# Lecture Notes: Building an Antibody Interface Around a Helix Phenylalanine

The most distinctive residue of this site was F84, an aromatic side chain on a helix of the target, the Bro-N domain-containing protein from Desulfovibrio sp. An276. Both antibody chains met it in the starting model. Heavy-chain F33 and W101 and light-chain L99 lay against its ring, while heavy-chain N52 and N55 hydrogen-bonded to its backbone. Around it lay greasy neighbors (F80, L92), basic residues (R19, R58, R85, K96) and acidic ones (E55, E76).

Every structure and every verdict on binding in these notes was computed; none was measured.

The antibody was an Fv, a heavy-chain and a light-chain variable domain, each numbered sequentially from its first residue. Each mutant was built on the best design so far, called the baseline.

Target sequence: MLAETVFTDDKQRKVRVFREDNLLLFVARDILSSLDFSQKAINNIGKSFSSVPEEWKRYRIIPTNSGRQTALLVSEAGMFYFLFRSNKPKALGFSKWVAHQVTHYTGADTSNGD

Starting antibody, the first baseline: VH: QVQLVQSGAEVKKPGSSVKVSCKASGGTFSNYFISWVRQAPGQGLEWMGWINPYNGFTNYAQKFQGRVIITADESSNTAYMELNSLKSEDTAVYYCAKESWIVDRRRGSLLLQIIDIWGQGTMVTVSS VL: DIVLTQTPLSLPVSLGDQASISCRSSQSLVYRDGINTLHWYLQKPGQSPKLLIYKASDRFSGVPDRFSGSGSGTDFTLKISRVEAEDLGVYFCSQSIPLPPVTFGAGTKLELK

Here is the predicted structure of the unmutated complex.
């Protein structure tokens, strides 16, 4: 069973995070959106994360505004691997922000006030 | 096995700059961060900053912000540390070091960056 | 801004002694429920530092089992069960979290009596 939490940055961007056993799983689409990736990259999520090892990726059915849909999720390692290999100007600042969020995550945090 | 070989010792006057090189062999240079750490004679270790050679991004310790420039040349597998406006307090051995990407399987793909392989060090002496 | 305080600063020993070195952090080093981001290095005279222990208790490759690390949160200990001549030098604790600044303790010099 996946429990949803939303990490929010100071620009009110949102990264949906799910807990599965001891893993934190980040919605890959939200990572791309937070880094200002093109809609083409967002629409081709599998290719955008193709360099990330398969052991750090999960496909899961999650709730969305359009109903329950299959989404690509990445583990903490998968997310940082992706960010460390990104040339996007925001990647380093996003990396630091997420590192701080996951360091303080307790598993009971449910949202940024939705 | 990753090995890091640094440029030779330097003697500098106050107010000048120094640029130390760090050449990596073994492994894939763009797959790990390079940190710079210094050690004044008889003193402890002081982290200066790191670079990600893949994208050129850097992170500097606050004490050195504005005086240190860390760069990397992926084509030559070499990182550089330049320290400007040298003072006598900057007399130290300067190390480059590789950061390993550690995953804790028990906690599910947690990523840690840990300094594990060090260069031999470069003595920089600042005197009038 | 994490401060690591090592005690003692100098530890005289005889070969074969057990040695114990402490490292205290100004704040908890527990990352997300149980992972301690505290590491130990040995710097032998005239050499660069070498990693001994990471995540408080995990020995790095090639490190003899006479070295053991323990502790959690803010209080950590490195033990050497039987000191050998090759173990002499300065021991540093260090902390890191994802995307550190990295900080180091001031060091503990393990030296012969």
């Amino acid at each position: 069973m996946l429990a949803e939490t939303v990490f929010t940055d100071d620009k009110q961007r949102k990264v949906r995070v799910f807990r599965e056993d001891n893993l934190l799983l980040f919605v890959a689409r939200d990572i791309l959106s937070s880094l200002d990736f093109s809609q083409k990259a967002i629409n081709n999520i599998g290719k955008s994360f193709s360099s990330v090892p398969e052991e750090w990726k999960r496909y899961r059915i999650i709730p969305t505004n359009s109903g329950r849909q299959t989404a690509l999720l990445v583990s903490e390692a998968g997310m940082f691997y992706f960010l460390f290999r990104s040339n996007k100007p925001k990647a380093l600042g996003f990396s630091k922000w997420v590192a701080h969020q996951v360091t303080h995550y307790t598993g009971a945090d449910t949202s940024n006030g939705d | 096995q990753v090995q890091l070989v640094q440029s030779g010792a330097e003697v500098k006057k106050p107010g000048s700059s120094v640029k130390v090189s760090c050449k990596a062999s073994g492994g894939t240079f763009s797959n790990y961060f390079i940190s710079w750490v210094r050690q004044a004679p008889g003193q402890g270790l002081e982290w200066m900053g790191w670079i990600n050679p893949y994208n050129g991004f850097t992170n500097y310790a606050q004490k050195f912000q504005g005086r240190v420039i860390i760069t990397a040349d992926e084509s030559s597998n070499t990182a550089y540390m330049e320290l400007n406006s040298l003072k006598s307090e900057d007399t130290a051995v300067y190390y480059c070091a590789k950061e390993s990407w550690i995953v804790d399987r028990r906690r599910g793909s947690l990523l840690l960056q840990i300094i594990d392989i060090w260069g031999q060090g470069t003595m920089v002496t600042v005197s009038s | 801004d994490i401060v690591l305080t090592q005690t003692p600063l100098s530890l005289p020993v005889s070969l074969g002694d057990q040695a114990s070195i402490s490292c205290r952090s100004s704040q908890s080093l527990v990352y997300r429920d149980g992972i301690n981001t505290l590491h130990w290095y040995l710097q032998k005279p005239g050499q660069s530092p070498k990693l001994l222990i990471y995540k408080a208790s995990d020995r790095f490759s090639g490190v003899p089992d006479r070295f053991s690390g323990s502790g959690s949160g803010t209080d950590f200990t490195l033990k050497i069960s039987r000191v050998e001549a090759e173990d002499l030098g300065v021991y540093f604790c260090s902390q890191s979290i994802p995307l550190p600044p990295v900080t180091f303790g001031a060091g503990t010099k393990l030296e012969l009596k």

## 1. Heavy-chain N31R with heavy-chain Y54I

For N31R in CDR-H1 together with Y54I in CDR-H2, the model expected binding to fall sharply, so the baseline stayed. In the baseline, N31 hydrogen-bonded to target R85 and the Y54 ring lay against the same residue. The mutant's placement was too uncertain to show what replaced those contacts. One likely problem was charge: N31R brought a second positive group toward R85. The pair was tested together, so neither mutation could be blamed alone.

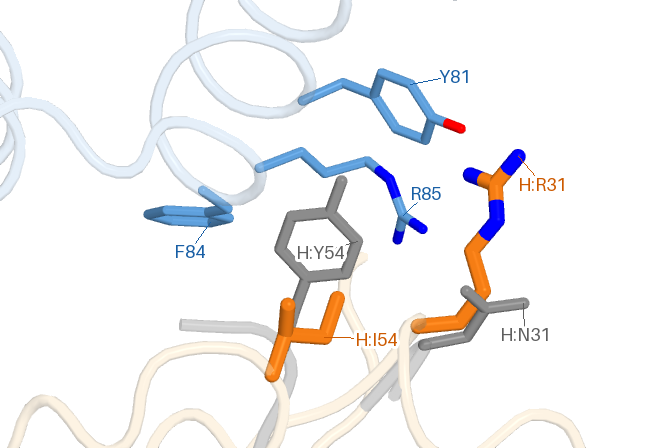
Heavy-chain N31R and Y54I, laid onto the earlier pose near target Y81, F84 and R85, with old side chains gray, new ones orange and target residues blue. Throughout, dashed lines are the polar contacts of just the one model drawn; the text goes by what most predictions agree on, which may be fewer bonds.

## 2. Heavy-chain N52I with light-chain R32K

Relative to the baseline, N52I in CDR-H2 with R32K in CDR-L1 was predicted to make a much poorer binder, and it was dropped. The N52 side chain had hydrogen-bonded to the backbone of target F84. Light-chain R32 had done several jobs: a salt bridge with E76, a hydrogen bond to the backbone of N22, and contact with L24 and V102. No dependable pose came back for the mutant. Isoleucine cannot make a side-chain hydrogen bond, which probably hurt. Lysine kept the positive charge, and its share of the loss remained unknown.

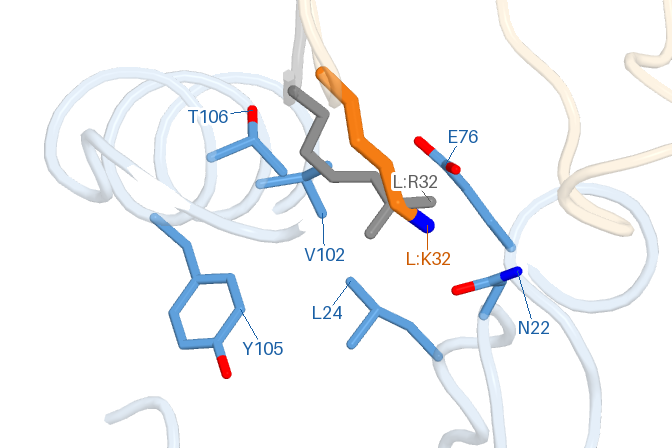
Light-chain R32K with target N22, L24, E76, V102, Y105 and T106.

## 3. Heavy-chain R107G

With R107G in CDR-H3, the target was bound by a variant predicted to associate about as readily as the baseline. The baseline was kept. R107 had only grazed target N22 and L23, and G107 still skimmed L23. Removing a long, charged side chain therefore cost little, presumably because it had been doing little at the interface.

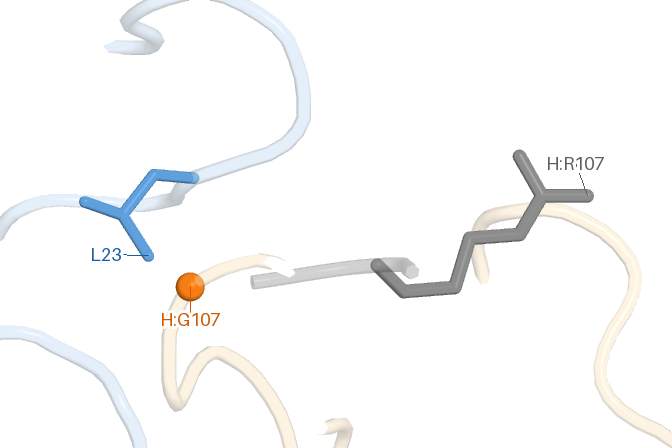
Heavy-chain R107G beside target L23, with the old binder laid onto the new pose.

## 4. Heavy-chain N59H with heavy-chain L111I

Applied to the baseline, N59H in CDR-H2 plus L111I in CDR-H3 was predicted to disfavor binding, a plain loss rather than a drastic one. The baseline stood. N59 had hydrogen-bonded to target K96, and L111 had rested against F80. The mutant's contacts could not be read with confidence. Isoleucine is as greasy as leucine but differently branched, so a change of shape beside F80 may have mattered. The histidine could equally have been at fault.

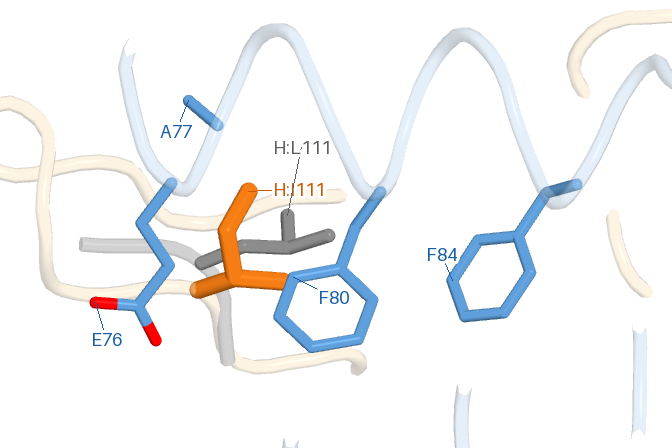
Heavy-chain L111I near target E76, A77, F80 and F84.

## 5. Heavy-chain Y54L with heavy-chain L111Y

For Y54L in CDR-H2 combined with L111Y in CDR-H3, the model expected binding to fall by a large margin, and the baseline was retained. The starting contacts were Y54 against target R85 and L111 against F80. Again the new arrangement was not reliably placed. Tyrosine is bulkier than leucine and carries a polar hydroxyl, so it may have suited the space near F80 poorly. Both positions had now been changed twice, but always with a partner.

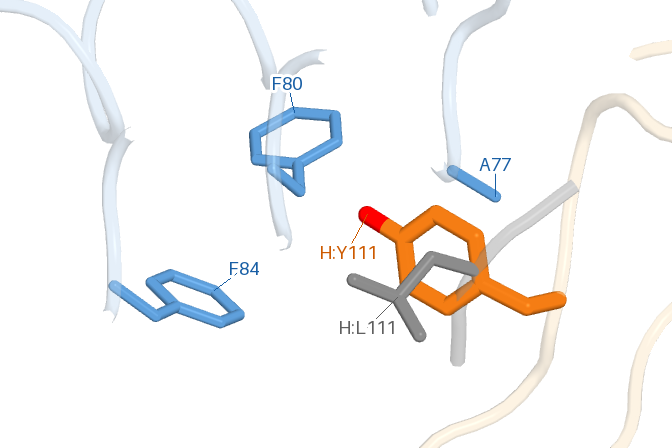
Heavy-chain L111Y, laid onto the earlier pose near target A77, F80 and F84.

## 6. Heavy-chain F57M

Relative to the baseline, F57M in CDR-H2 was predicted to make a better binder, and it became the new baseline. F57 had touched target N87 and L92. M57 kept L92 and exchanged N87 for F84. Elsewhere, heavy-chain V103 gained contact with W56, while N31 lost its hydrogen bond to R85. Methionine is greasy and flexible, which probably let it settle between the leucine and the phenylalanine. As a single mutation, it could be given the credit.

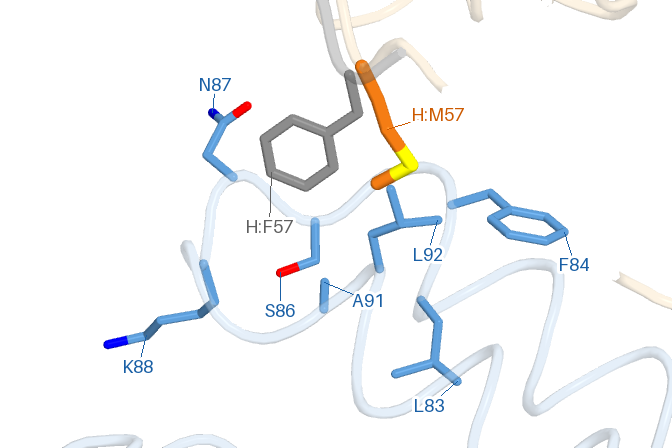
Heavy-chain F57M with target L83, F84, S86, N87, K88, A91 and L92.

## 7. Heavy-chain W101F with light-chain Y31R

With W101F in CDR-H3 and Y31R in CDR-L1, the target was bound by a variant predicted to associate far less readily than the baseline, which stayed in place. F101 still touched target F84. Light-chain Y31 had hydrogen-bonded to E76 and lain against V102 and T103; R31 offered only a salt bridge with E76. The antibody also shifted, costing M57 its contact with F84 and light-chain R32 its own salt bridge with E76. Arginine probably made a poor substitute for tyrosine's broad, uncharged ring. The pairing left W101F unjudged.

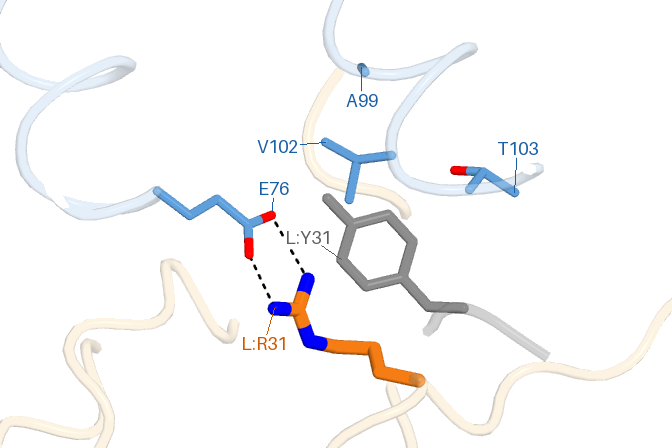
Light-chain Y31R with target E76, A99, V102 and T103.

## 8. Heavy-chain Y54F with heavy-chain W101H

Applied to the baseline, Y54F in CDR-H2 with W101H in CDR-H3 was predicted to disfavor binding strongly, and it went no further. Y54 had covered target R85, and W101 had lain against F84. No trustworthy pose showed what followed. Histidine is smaller and more polar than tryptophan, so it was likely a weaker partner for the F84 ring. Y54F removed only a hydroxyl, yet its effect could not be separated from the histidine's.

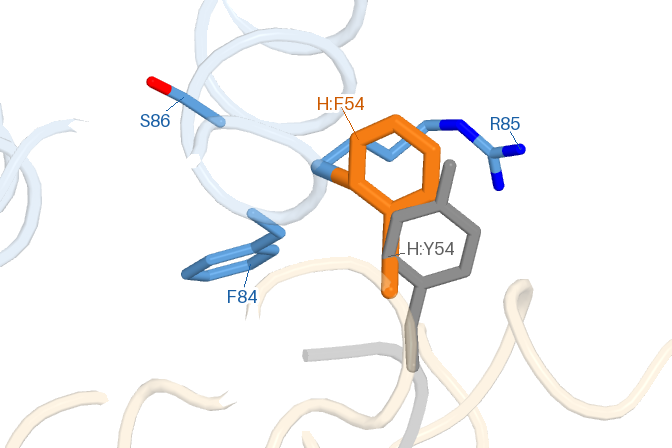
Heavy-chain Y54F near target F84, R85 and S86.

## 9. Heavy-chain N52L

For N52L in CDR-H2, the model expected binding to fall steeply, leaving the baseline unchanged. This time the pose was readable. N52 had hydrogen-bonded to the backbone of target F84; L52 instead made greasy contact with F84. N31 even regained its hydrogen bond to R85, without rescuing the design. The likely reason was that leucine cannot hydrogen-bond through its side chain, so a polar backbone partner was abandoned. No other mutation was present, so the loss belonged to position 52.

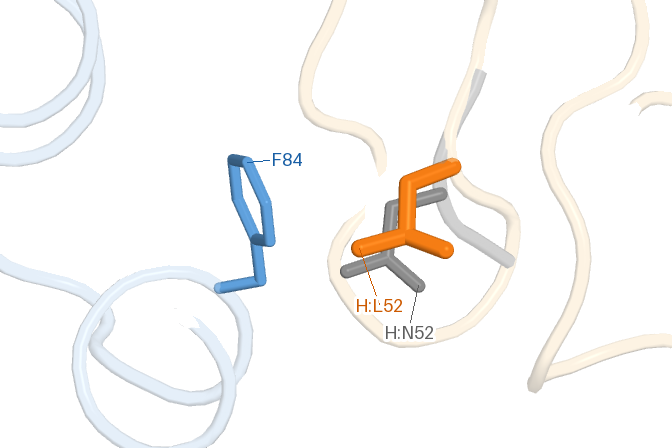
Heavy-chain N52L at target F84.

## 10. Light-chain I97L

Relative to the baseline, I97L in CDR-L3 was predicted to make a much poorer binder, so it was set aside. The change looked modest: two greasy side chains of equal size, differing in branching. I97 had made only marginal contact with target T103, and L97 was not confidently placed. These contacts did not explain so large a loss. The loop may have been sensitive to side-chain shape, but that was a guess.

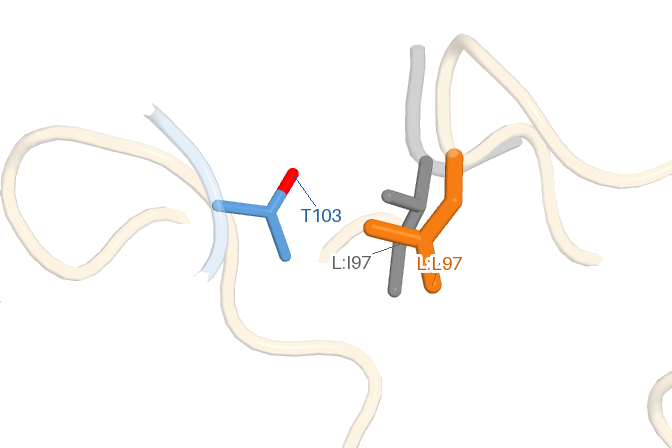
Light-chain I97L, laid onto the earlier pose near target T103.

## 11. Heavy-chain G108N with light-chain L99F

With G108N in CDR-H3 and L99F in CDR-L3, the target was bound by a variant predicted to associate about as readily as the baseline, which was kept. F99 retained L99's contacts with target F84, S95 and K96 and added F80 and A99. The N108 side chain gained hydrogen bonds to W56 and the backbone of E55, while its backbone kept S75 but lost E76 and A77. Heavy-chain V103 let go of W56, and R105 lost its salt bridge with E55. The larger aromatic ring reached more of the target, but gains and losses probably offset each other.

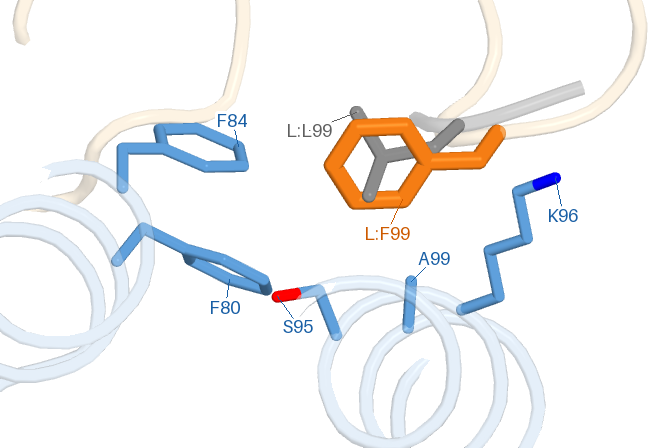
Light-chain L99F with target F80, F84, S95, K96 and A99.

## 12. Heavy-chain N55G

Applied to the baseline, N55G in CDR-H2 was predicted to disfavor binding severely, and the baseline held its place. The N55 side chain had hydrogen-bonded to the backbone of target F84 and S86. The mutant had no reliable pose, but glycine has no side chain with which to make such bonds, which probably explained the fall. As a lone mutation, it pointed directly at position 55.

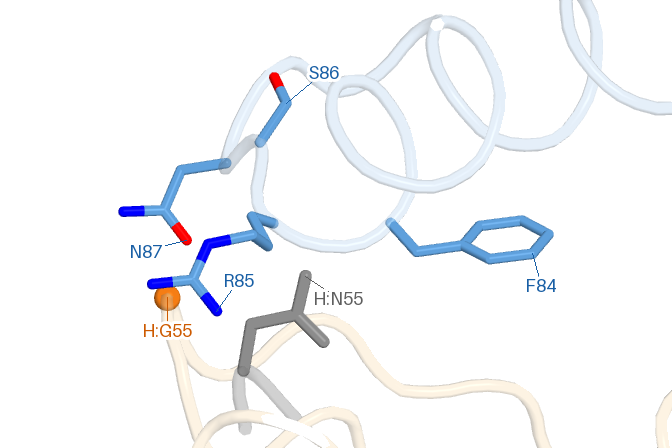
Heavy-chain N55G near target F84, R85, S86 and N87.

## 13. Light-chain P98R

For P98R in CDR-L3, the model expected binding to fall heavily, and the mutant was discarded. P98 had lightly brushed target A99 and T103. The arginine's position was not settled, so its new contacts were unknown. A long, charged side chain probably fitted poorly where a compact, uncharged one had sat beside small residues.

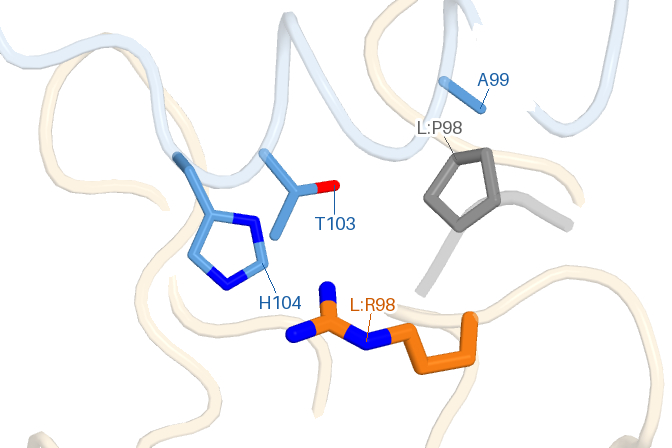
Light-chain P98R, laid onto the earlier pose near target A99, T103 and H104.

## 14. Heavy-chain R105H with heavy-chain L110R

Relative to the baseline, R105H with L110R, both in CDR-H3, was predicted to make a far poorer binder, and the baseline remained. R105 had formed a salt bridge with target E55, and L110 had touched E76 and F80. The mutant's interface could not be resolved. L110R put a charge where a greasy side chain had met F80, a plausible source of trouble even with acidic E76 nearby. The two mutations were not separated.

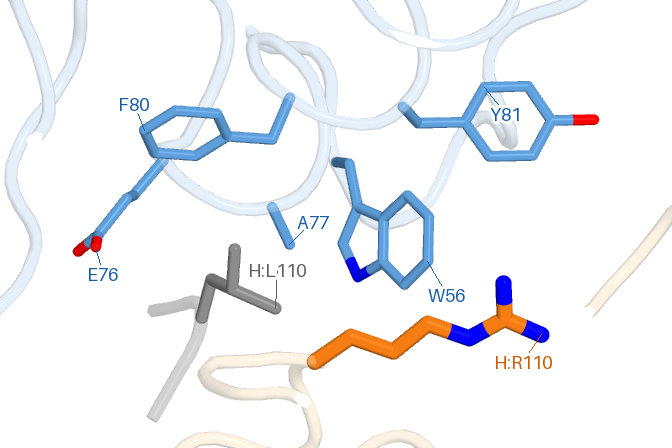
Heavy-chain L110R, laid onto the earlier pose near target W56, E76, A77, F80 and Y81.

## 15. Heavy-chain W101F with heavy-chain G108E

With W101F and G108E, both in CDR-H3, the target was bound by a variant predicted to associate more readily than the baseline, and it became the new baseline. F101 moved from target F84 to W56, while heavy-chain L112 took up contact with F84. E108 formed a salt bridge with R58, hydrogen-bonded to S75, touched L23 and W56, and kept its backbone bond to A77. R105 lost its salt bridge with E55. The new pairing of opposite charges at R58 probably helped, though W101F may have shared in the gain.

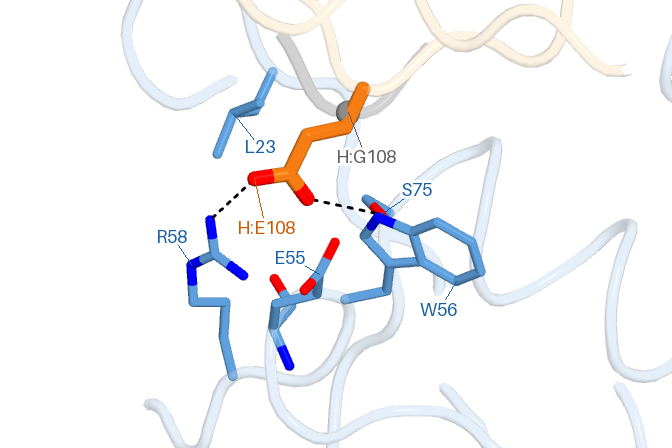
Heavy-chain G108E with target L23, E55, W56, R58 and S75.

## 16. Heavy-chain E108H with light-chain D33H

Applied to the baseline, E108H in CDR-H3 with D33H in CDR-L1 was predicted to disfavor binding, a plain loss, and it was not adopted. H108 still touched target L23, W56 and S75 and hydrogen-bonded to the backbone of E55, but the salt bridge with R58 was gone. Light-chain D33 had paired with R19; H33 only skimmed N112. Losing two acidic partners for basic target residues probably outweighed the new contacts. Which loss mattered more was not shown.

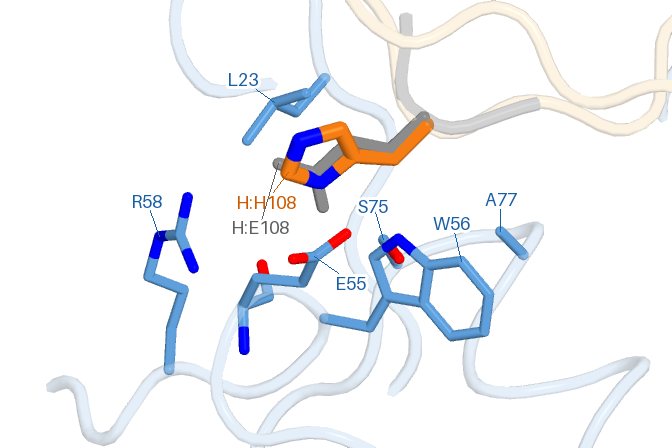
Heavy-chain E108H with target L23, E55, W56, R58, S75 and A77.

## 17. Heavy-chain N55R with light-chain Y31L

For N55R in CDR-H2 with Y31L in CDR-L1, the model expected binding to fall greatly, so the baseline stayed. R55 lay against target S86 and N87 but lost N55's hydrogen bonds to the backbone of F84 and S86. Light-chain L31 merely grazed T103, giving up Y31's hydrogen bond to E76 and its contact with V102. Heavy-chain M57 and F101 gained contacts with A91 and F84, respectively, which did not compensate. Leucine's lack of a polar group probably contributed, but the shares of the two mutations stayed unknown.

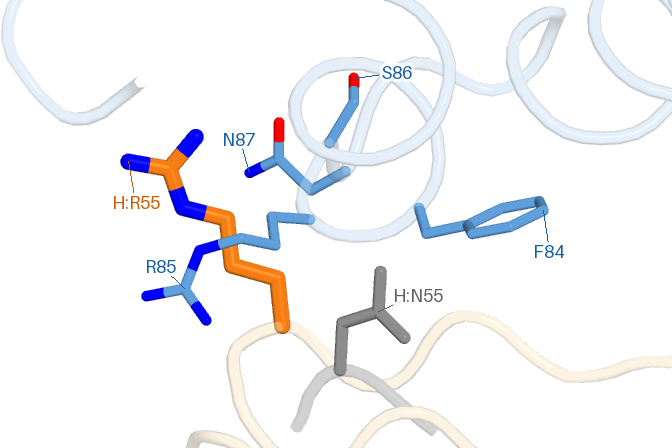
Heavy-chain N55R with target F84, R85, S86 and N87.

## The final design

The best design was the baseline left by mutant 15, carrying heavy-chain F57M, W101F and G108E. It was predicted to bind far better than the starting antibody, with a confidently modelled interface.

Final antibody: VH: QVQLVQSGAEVKKPGSSVKVSCKASGGTFSNYFISWVRQAPGQGLEWMGWINPYNGMTNYAQKFQGRVIITADESSNTAYMELNSLKSEDTAVYYCAKESFIVDRRRESLLLQIIDIWGQGTMVTVSS VL: DIVLTQTPLSLPVSLGDQASISCRSSQSLVYRDGINTLHWYLQKPGQSPKLLIYKASDRFSGVPDRFSGSGSGTDFTLKISRVEAEDLGVYFCSQSIPLPPVTFGAGTKLELK

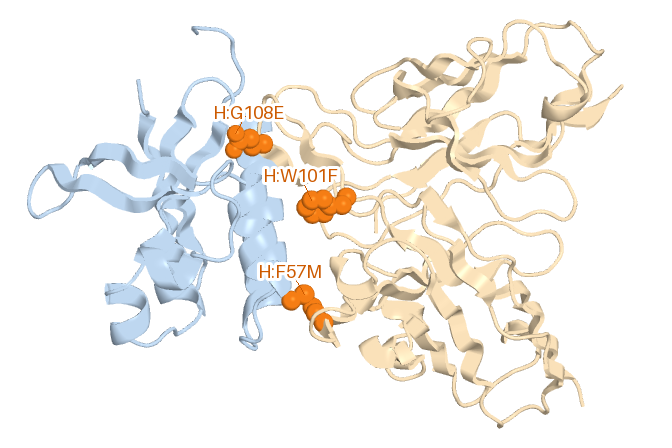
The whole final complex, with the target pale blue, the binder pale orange and the side chains that differ from the start shown as orange spheres.

## What this target wants from a binder

The predictions favored a greasy surface around target F84, edged with well-placed polar and charged groups. In the final model, heavy-chain F33, M57, L110 and L112 and light-chain L99 all met F84. At heavy-chain position 57, flexible methionine was preferred to phenylalanine.

Heavy-chain positions 52 and 55 called for asparagine, whose side chain could hydrogen-bond to the target's backbone. N52L and N55G each brought a large predicted loss alone, and N52I and N55R also fared badly in pairs. Greasy replacements at 52, and glycine or arginine at 55, were best avoided.

At heavy-chain 108, the predictions favored glutamate facing R58, though its gain arrived with W101F. Phenylalanine at 101 was acceptable in that setting. On the light chain, D33 opposite R19 and R32 opposite E76 made sensible charge pairs, but their replacements were tested only in company. The same doubt covered light-chain Y31 and heavy-chain Y54, N59, L110 and L111, where keeping the original residue was the cautious choice.

Light-chain I97 and P98 were also worth keeping, since single changes there were predicted to be costly, even if the contacts did not fully say why. Heavy-chain R107, by contrast, tolerated glycine, and the R105 salt bridge with E55 was absent from the final interface. The predictions therefore favored spending new mutations on the edges of the site while protecting the asparagines that held the backbone around F84.